User: One side chain stands out on this target, a KaiB domain-containing protein from Rhodovibrio: a methionine on a helix, met by a nanobody's second binding loop. Here are the sequences, each numbered sequentially along the chain as shown.
Target: MSDGGSERQPAAQVDSLTVFIAGDAPSSRQAMTNLTGVLDSLDIPPERLEVVDVLTNPAAALKAGALVTPSLQVKRGQQVYWFLGDLTEQRDLLAFLV
Starting binder: QVQLVESGGGLVQAEGSLRLSCLVSGDVPSINDAGWYRQAPGKQREFVARIIVFDTTFYADSVRGRFTISKDNSKKTLYLQMGSLQPEDTAVYYCRLRGGPDYWGQGTQVTVSS

Predicted complex (target, then binder):
């Protein structure tokens, strides 16, 4: 379900959301908790989220240029944006997606 | 090589319960990103539930509180426990495996009679 703001529809214009995690690391677990909260609050359909575990799929992480886990890659048009860390600080992410 | 086979569908009366199973066969190390979708006659296929790493789950609003997705990696099986079933839940239910190539099952019919 798309974000319904009149002049701000960044979620509807987002081409992909990919979270990179490392196995069962505590920071990866925290990032997933925080990210799912953001998706729910913005009514972003959960099926739009791609999840890559770099321990089991290192090739995908390398191809994307994922240098740090956890991290979130957001593609919008030709631009690629990264949000690093466990997403405890969500203000920049929320402002970007709204 | 990888096959998903749903089972557990059938006819049930309203307010009843069913548990769907999806057996994953082939070279899959574990179920780390999988879900259920459904398609009613004349409608587009819609998301029902998804389970990913850390047993994080997502549900469509129409099923939240009534359905529970789960998995058992020792049996390579994905489950959907469906409670408080209503006629509007009548559909073919498909399982989906993600995290690598995208795989779909053939579907199992669920029919909820009033």
């Amino acid at each position: 379900m798309s974000d319904g703001g009149s002049e701000r529809q960044p979620a509807a214009q987002v081409d992909s959301l990919t979270v990179f995690i490392a196995g069962d690391a505590p920071s990866s677990r925290q990032a997933m908790t925080n990210l799912t909260g953001v998706l729910d609050s913005l009514d972003i359909p959960p099926e739009r989220l791609e999840v890559v575990d770099v321990l089991t799929n290192p090739a995908a992480a390398l191809k994307a240029g994922a240098l740090v886990t956890p991290s979130l890659q957001v593609k919008r048009g030709q631009q690629v944006y990264w949000f690093l860390g466990d997403l405890t600080e969500q203000r920049d992410l929320l402002a970007f997606l709204v | 090589q990888v096959q998903l086979v749903e089972s557990g569908g059938g006819l049930v009366q309203a307010e009843g319960s069913l548990r769907l199973s999806c057996l994953v066969s082939g070279d899959v190390p574990s179920i780390n990103d999988a879900g259920w979708y459904r398609q009613a006659p004349g409608k587009q296929r819609e998301f029902v539930a998804r389970i990913i790493v850390f047993d994080t789950t997502f549900y469509a609003d129409s099923v939240r509180g009534r359905f529970t997705i789960s998995k058992d990696n020792s049996k390579k099986t994905l489950y959907l426990q469906m409670g408080s079933l209503q006629p509007e839940d009548t559909a073919v239910y498909y399982c989906r495996l993600r995290g690598g190539p995208d795989y779909w099952g053939q579907g199992t019919q669920v029919t909820v009679s009033s």
The methionine is the target's Met32. What surrounds it at the start?

Reply: Three neighbours on the binder's second loop, Ile52, Val53 and Phe54, all rest against it. Nearby, the binder's Phe47 and Phe58 lean on the target's Pro46, and Arg50 hydrogen-bonds to the backbone of Pro46 and Leu49. On the third loop, Arg98 forms a salt bridge with the target's Glu50. All of this is modelled, and each shift in binding we discuss is likewise a prediction, not a measurement.

User: Start with Phe54→Tyr. The phenylalanine sits among the target's Ile21, Asp24, Ser28, Arg29 and Met32. Does this change render the binder less effective at binding the target?

Reply: No, it is predicted to be more effective, and it becomes the current lead. Tyr54 keeps the contacts with Ile21, Ser28, Arg29 and Met32 and adds a hydrogen bond to the backbone of the target's Gly23. The likely benefit is that tyrosine keeps the aromatic ring while its hydroxyl supplies a polar contact.

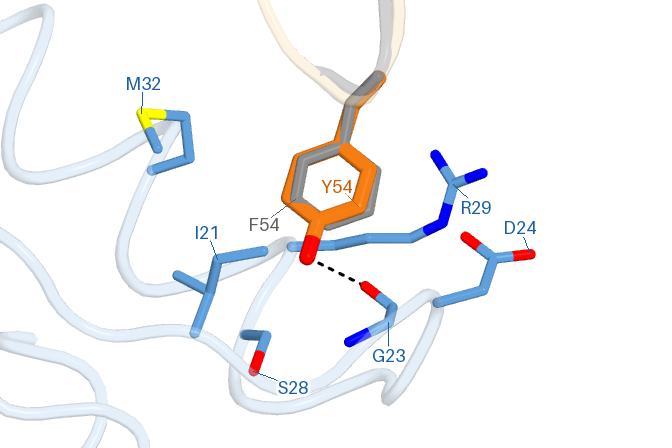
Phe54→Tyr beside the target's Ile21, Gly23, Asp24, Ser28, Arg29 and Met32, with the old side chain gray, the new one orange and the target's residues blue. Each close-up shows one of several predicted models, with close polar atoms joined by dashes; the text goes by what most predictions agree on, which may be fewer bonds.

User: Next, Phe58→Tyr on the current lead. Phe58 touches the target's Thr36 and Pro46. How would binding shift if the binder took this on?

Reply: It would likely weaken, so the current lead stays. Tyr58 still reaches Pro46 but loses Thr36, and the binder's Phe47 loses its own contact with Pro46. The added hydroxyl may suit this greasy spot poorly.

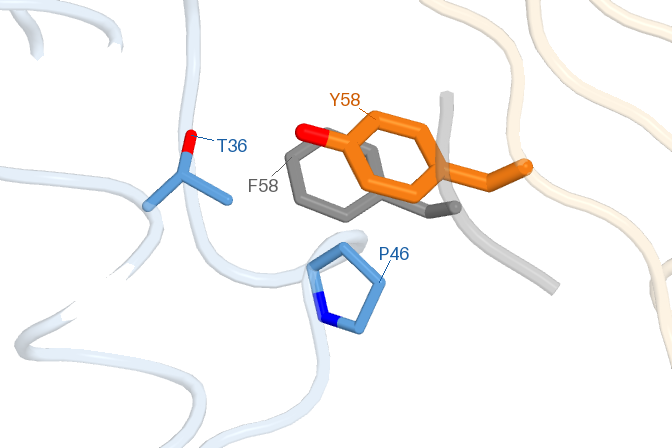
Phe58→Tyr near the target's Thr36 and Pro46.

User: Now Tyr54→Lys. It would replace the ring lying against Ile21, Ser28, Arg29 and Met32, along with the hydrogen bond to Gly23's backbone. Characterise its effect on binding to the target.

Reply: Unfavourable: predicted binding suffers, and the change is dropped. Lys54 rests on the target's Asp24 but brings its positive charge close to Arg29, which probably repels it. Gains elsewhere, including a hydrogen bond from the binder's Asn32 to the target's Asp53, don't appear to make up for that.

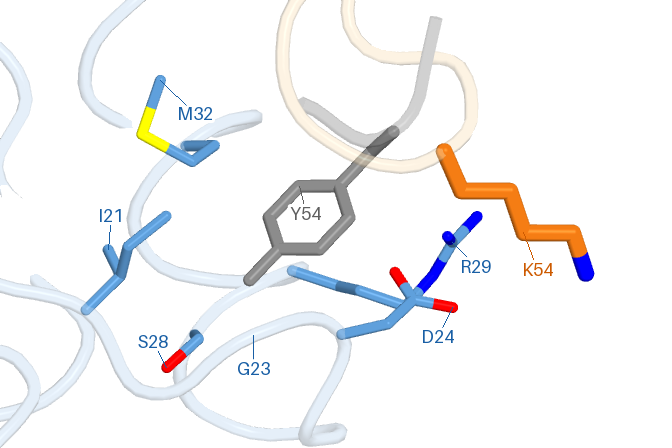
Tyr54→Lys among the target's Ile21, Gly23, Asp24, Ser28, Arg29 and Met32.

User: What about Ile52→Val? Ile52 presses on Met32. Does the trim render the binder less effective at binding the target?

Reply: No; the prediction is roughly equal effectiveness, which isn't enough to replace the current lead. Val52 only grazes Met32 and Val51, while its neighbour Val53 picks up contact with Met32. That may balance the loss, since both side chains are greasy.

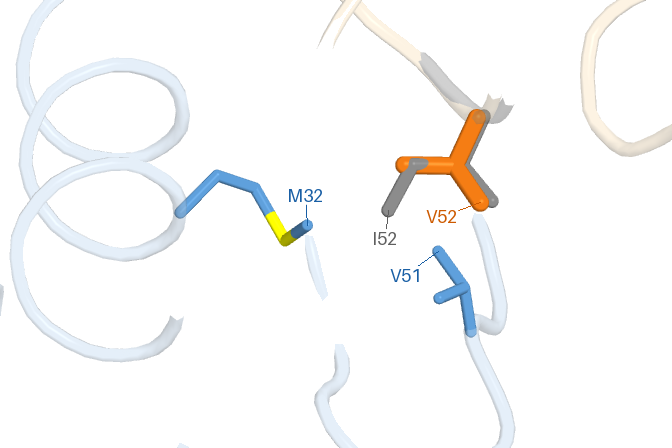
Ile52→Val next to the target's Met32 and Val51.

User: Asp33, on the first loop, has only a light touch on the target's Val51. How would binding shift with Asp33→Ser?

Reply: It would probably weaken a great deal, and the current lead is kept. Ser33 has no lasting contact with the target, yet Asn32, Ile52 and Val53 all gain contacts. The contacts therefore don't account for so large a drop; losing the negative charge is one possible reason.

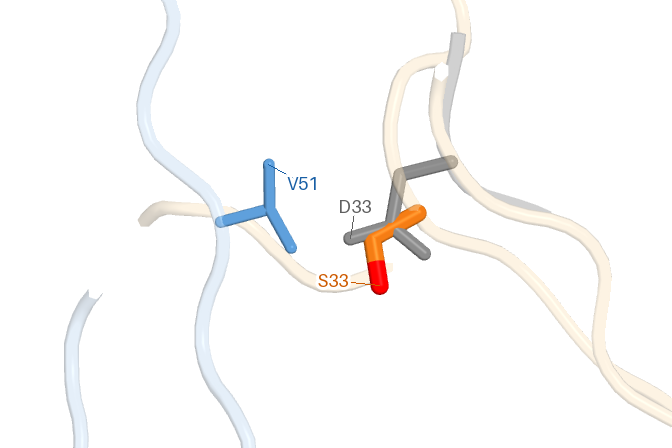
Asp33→Ser near the target's Val51.

User: Then a pair, Arg50→Thr/Gly99→Ala. Arg50 hydrogen-bonds to the backbone of Pro46 and Leu49, while Gly99 lightly meets Val51 and Asn57. Characterise the effect on binding.

Reply: Unfavourable: binding is expected to suffer, and neither change is carried forward. Thr50 loses its hold on the target, and Ala99 only brushes Asn57. Arg98 also gives up its salt bridge with Glu50, though it gains a hydrogen bond to Leu49's backbone. Threonine's shorter, uncharged side chain may be part of the problem, but the pair can't be separated.

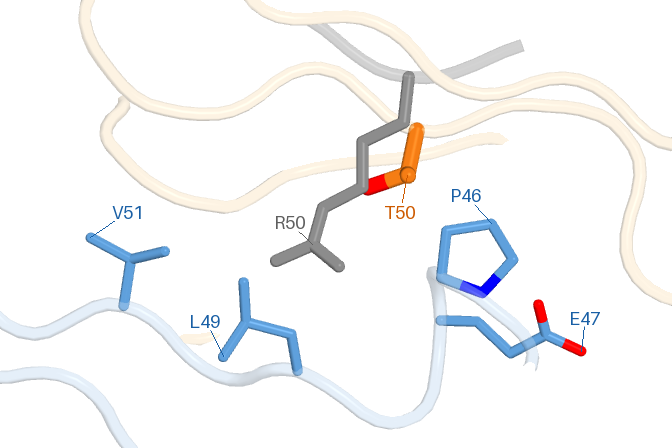
Arg50→Thr, from the paired change, near the target's Pro46, Glu47, Leu49 and Val51.

User: Another pair: Ile52→Tyr/Tyr54→His. These positions hold Met32 between them, and Tyr54 also reaches Ile21, Ser28, Arg29 and Gly23's backbone. Does the pair render the binder less effective at binding the target?

Reply: Yes, far less effective by prediction, so the current lead stands. Neither new side chain settles into a placement worth trusting, so there are no new contacts to interpret. The damage can't be assigned to one change or the other.

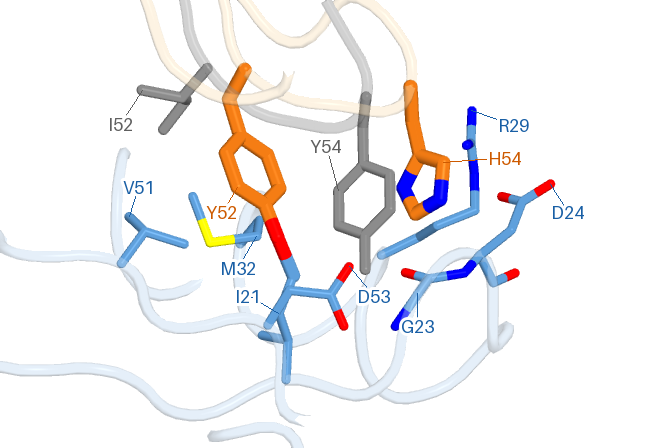
Ile52→Tyr/Tyr54→His around the target's Ile21, Gly23, Asp24, Arg29, Met32, Val51 and Asp53.

User: And Asp33→Tyr/Thr56→Tyr? Asp33 grazes Val51, and Thr56 grazes Met32 and Thr36. How would binding shift?

Reply: It would likely weaken severely, and the current lead is unchanged. Again the model offers no dependable position for either tyrosine. Two bulky rings may be hard to fit, but this step can't say which one matters more.

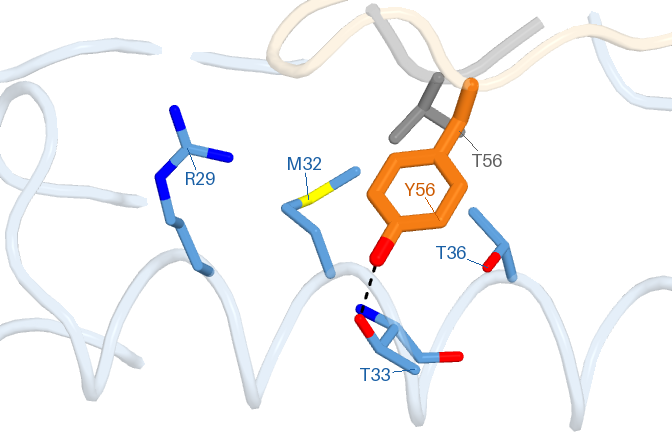
Thr56→Tyr, from the paired change, by the target's Arg29, Met32, Thr33 and Thr36.

User: Back to position 58, with Phe58→Gly. The phenylalanine covers Thr36 and Pro46. Characterise the effect on binding.

Reply: Unfavourable: predicted binding suffers, and Phe58 stays. Gly58 only skims Pro46, although Val53 gains contact with Met32. With no side chain, glycine probably leaves a greasy patch uncovered.

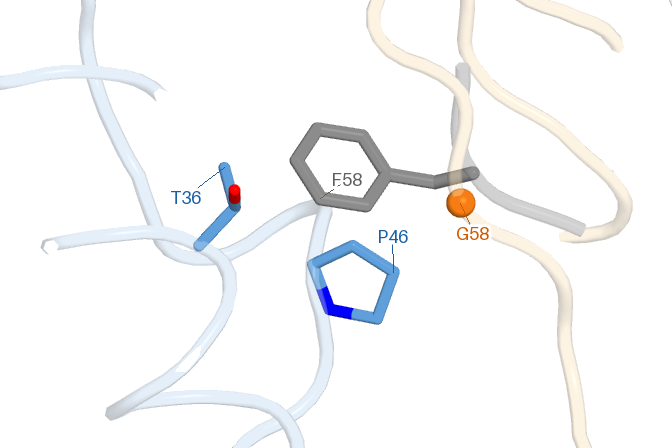
Phe58→Gly beside the target's Thr36 and Pro46.

User: Try Tyr54→Ser, which keeps a hydroxyl but gives up the ring touching Ile21, Ser28, Arg29 and Met32. Does it render the binder less effective at binding the target?

Reply: Yes, it is predicted to be less effective, and Tyr54 remains in the current lead. Ser54 just brushes Asp24, Arg29 and Met32, and the hydrogen bond to Gly23 is gone. The small side chain likely falls short of what the tyrosine covers.

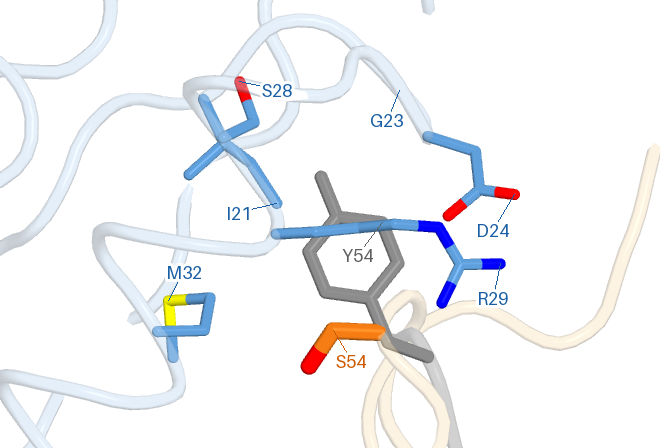
Tyr54→Ser among the target's Ile21, Gly23, Asp24, Ser28, Arg29 and Met32.

User: Asp33→Asn is a gentler test: similar size, no negative charge. Asp33 still has just that faint touch on Val51. How would binding shift?

Reply: It would likely weaken sharply, so Asp33 is kept. Asn33 lies lightly against Glu50 and Val51, about as much contact as before. As with serine, the contacts don't explain the size of the fall, but both replacements remove the charge, which suggests that it matters.

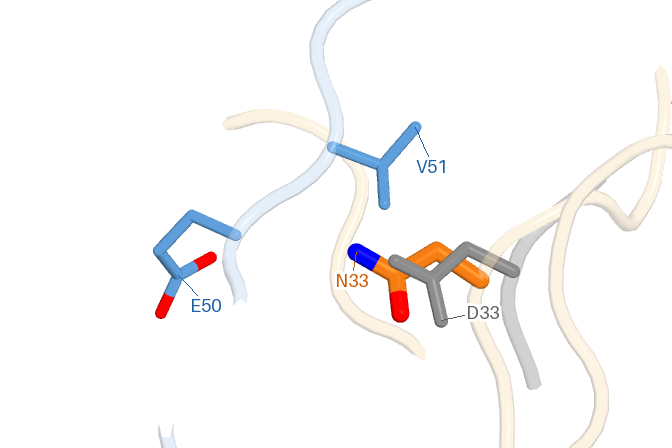
Asp33→Asn near the target's Glu50 and Val51.

User: Consider Tyr54→Asp/Arg98→Tyr. Tyr54 has its contacts around Met32 and Gly23, and Arg98 has its salt bridge with Glu50. Characterise the effect on binding.

Reply: Strongly unfavourable: binding is predicted to suffer badly, and both changes are left behind. No reliable placement emerges for either residue. Losing the positive partner of Glu50 could plausibly hurt, but so could losing the ring at 54, and nothing here isolates them.

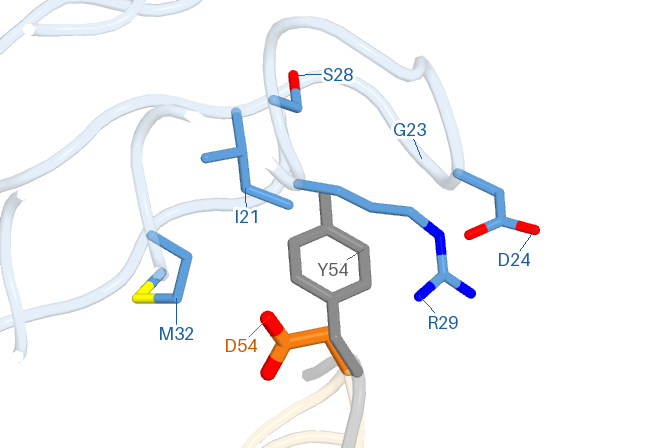
Tyr54→Asp, from the paired change, laid onto the earlier design's pose near the target's Ile21, Gly23, Asp24, Ser28, Arg29 and Met32.

User: Now Ile52→Asp alone, where the isoleucine lies against Met32. Does it render the binder less effective at binding the target?

Reply: Yes, much less effective by prediction, and Ile52 stays. The model finds no convincing position for Asp52. A charged side chain is probably a poor match for the greasy surroundings of Met32.

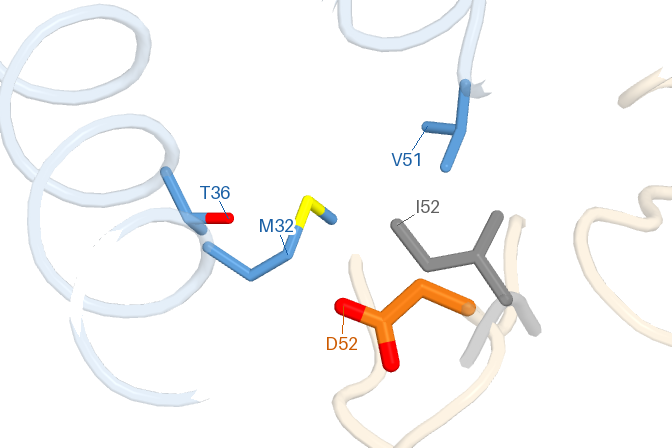
Ile52→Asp by the target's Met32, Thr36 and Val51.

User: Take Thr56→Ile/Phe58→Leu together. Thr56 skims Met32 and Thr36; Phe58 covers Thr36 and Pro46. How would binding shift?

Reply: It would probably strengthen, and the pair enters the current lead. Ile56 now rests firmly on Met32, while Leu58 keeps both of Phe58's contacts. Val53 also meets Met32, and the binder's Arg64 forms a salt bridge with the target's Asp40. Extra greasy contact is a likely contributor, but the two changes can't be credited separately.

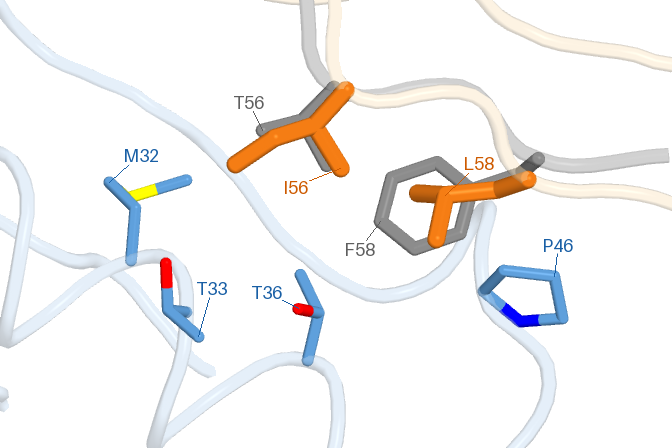
Thr56→Ile/Phe58→Leu around the target's Met32, Thr33, Thr36 and Pro46.

User: From there, Ile56→Tyr. Ile56 touches only Met32. Characterise the effect of the larger side chain on binding.

Reply: Unfavourable: predicted binding suffers, so Ile56 is retained. Tyr56 actually touches more, reaching Met32, Thr33 and Thr36 and hydrogen-bonding to Thr33. Leu58, however, loses Thr36, perhaps because the bulkier ring crowds it. More contacts don't guarantee a better design.

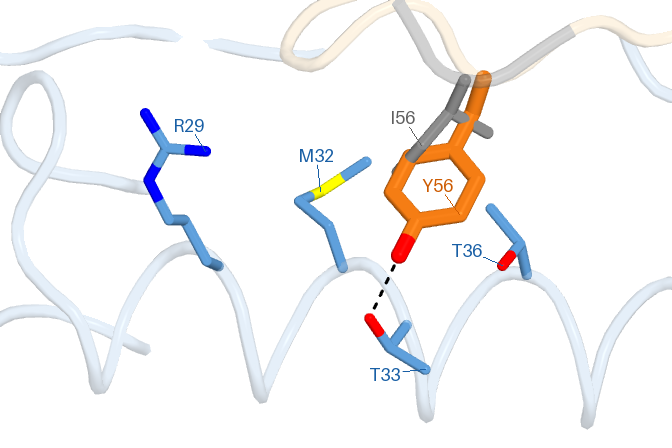
Ile56→Tyr near the target's Arg29, Met32, Thr33 and Thr36.

User: Does Tyr54→Trp render the binder less effective at binding the target? Tyr54 still touches Ile21, Ser28, Arg29 and Met32 and bonds to Gly23's backbone.

Reply: Yes, far less effective by prediction, and the tyrosine stays. Trp54 keeps the four side-chain neighbours and adds Asp24, including a hydrogen bond. It loses the bond to Gly23, and Val53 loses Met32. Those losses may contribute, but the contacts don't really explain so steep a decline.

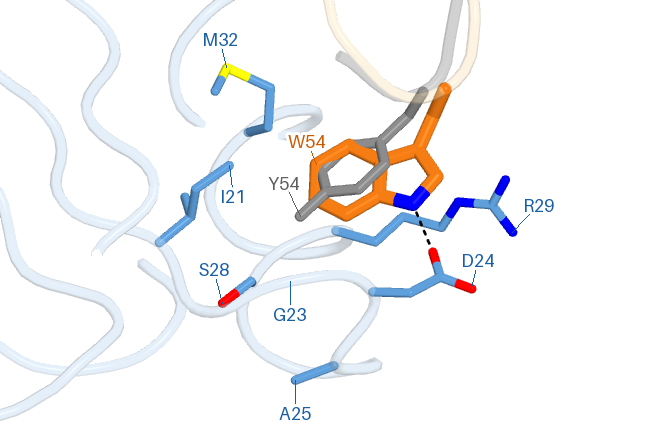
Tyr54→Trp among the target's Ile21, Gly23, Asp24, Ala25, Ser28, Arg29 and Met32.

User: How would binding shift with Arg50→Lys? Arg50 is hydrogen-bonded to the backbone of Pro46 and Leu49.

Reply: It would probably strengthen, and Lys50 joins the current lead. It lies against Pro46 and keeps the bond to Leu49's backbone. On the first loop, Pro29 and Asn32 now contact the target's Thr56, and Asp33 hydrogen-bonds to Val51's backbone. In exchange, Tyr54 loses Ile21, Ile56 loses Met32 and Leu58 loses Thr36. Lysine preserves the positive charge, and the new first-loop contacts may outweigh those losses.

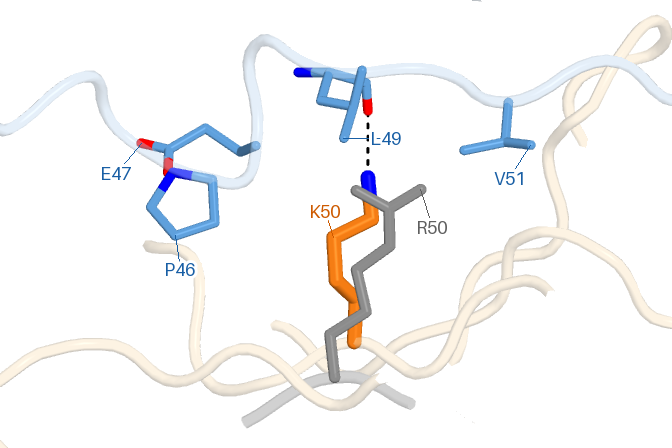
Arg50→Lys beside the target's Pro46, Glu47, Leu49 and Val51.

User: Now Tyr54→Asn. Tyr54 currently touches Ser28, Arg29 and Met32 and bonds to Gly23's backbone. Characterise the effect on binding.

Reply: Unfavourable: binding is expected to suffer, and the current lead holds. Asn54 keeps only Arg29, and the binder's Gly100 loses its backbone hydrogen bond to Glu50. Asparagine is polar but has no aromatic ring, so it probably covers too little.

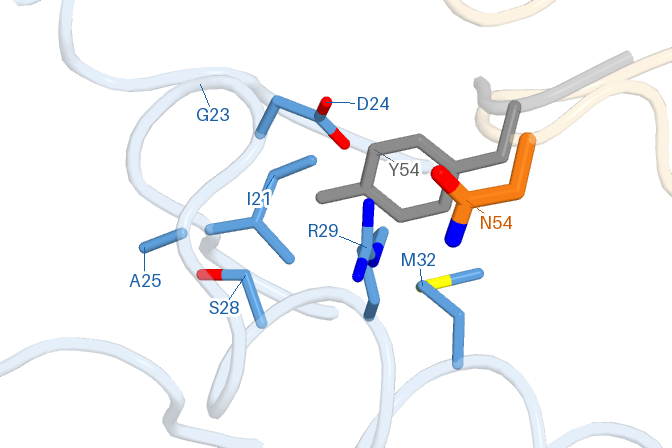
Tyr54→Asn near the target's Ile21, Gly23, Asp24, Ala25, Ser28, Arg29 and Met32.

User: And Asp33→Val/Gly100→Ala? Asp33 bonds to Val51's backbone, and Gly100 uses its own backbone to bond to Glu50. Does the pair render the binder less effective at binding the target?

Reply: Yes, far less effective by prediction, so neither is adopted. No trustworthy placement appears for either residue. Valine can't supply aspartate's charge or hydrogen bond, which may matter, but the alanine's share is unknown.

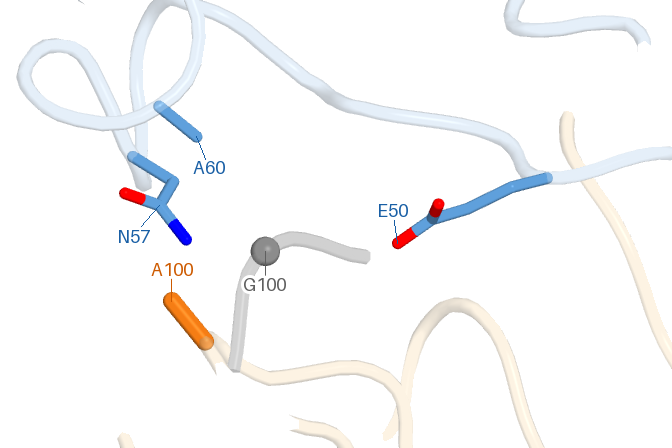
Gly100→Ala, from the paired change, laid onto the earlier design's pose near the target's Glu50, Asn57 and Ala60.

User: So which design finishes best?

Reply: The one with Arg50→Lys, Phe54→Tyr, Thr56→Ile and Phe58→Leu, for which predicted binding is far stronger than at the start.
Final binder: QVQLVESGGGLVQAEGSLRLSCLVSGDVPSINDAGWYRQAPGKQREFVAKIIVYDITLYADSVRGRFTISKDNSKKTLYLQMGSLQPEDTAVYYCRLRGGPDYWGQGTQVTVSS

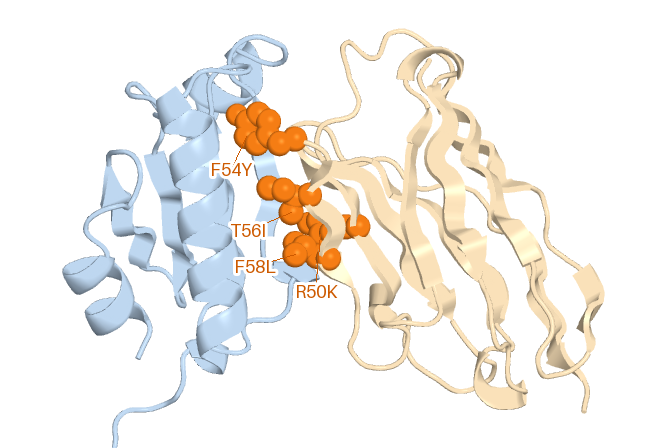
The whole final complex, with the target pale blue, the binder pale orange and the side chains that differ from the start shown as orange spheres.

User: What does this target want from a binder, then?

Reply: The predictions favor tyrosine at 54, next to Met32 and Arg29. Every replacement tried there fares worse, and none shows the bond to Gly23's backbone. Position 52 wants a greasy, branched side chain: valine is tolerated, aspartate is not.

At 58, leucine or phenylalanine looks suitable against Pro46, while tyrosine and glycine do worse. Isoleucine at 56 beats tyrosine, though its gain over threonine came alongside Leu58. At 50, lysine is favored over arginine; threonine did poorly, but only together with Ala99.

Keep aspartate at 33: every substitute falls far behind, including serine and asparagine tested alone. Keeping Arg98 opposite Glu50, and the glycines at 99 and 100, is sensible but less certain, because those positions changed only in pairs. Above all, avoid putting a positive charge beside Arg29 or a negative one at 52, and don't assume that a bigger side chain with more contacts will improve predicted binding.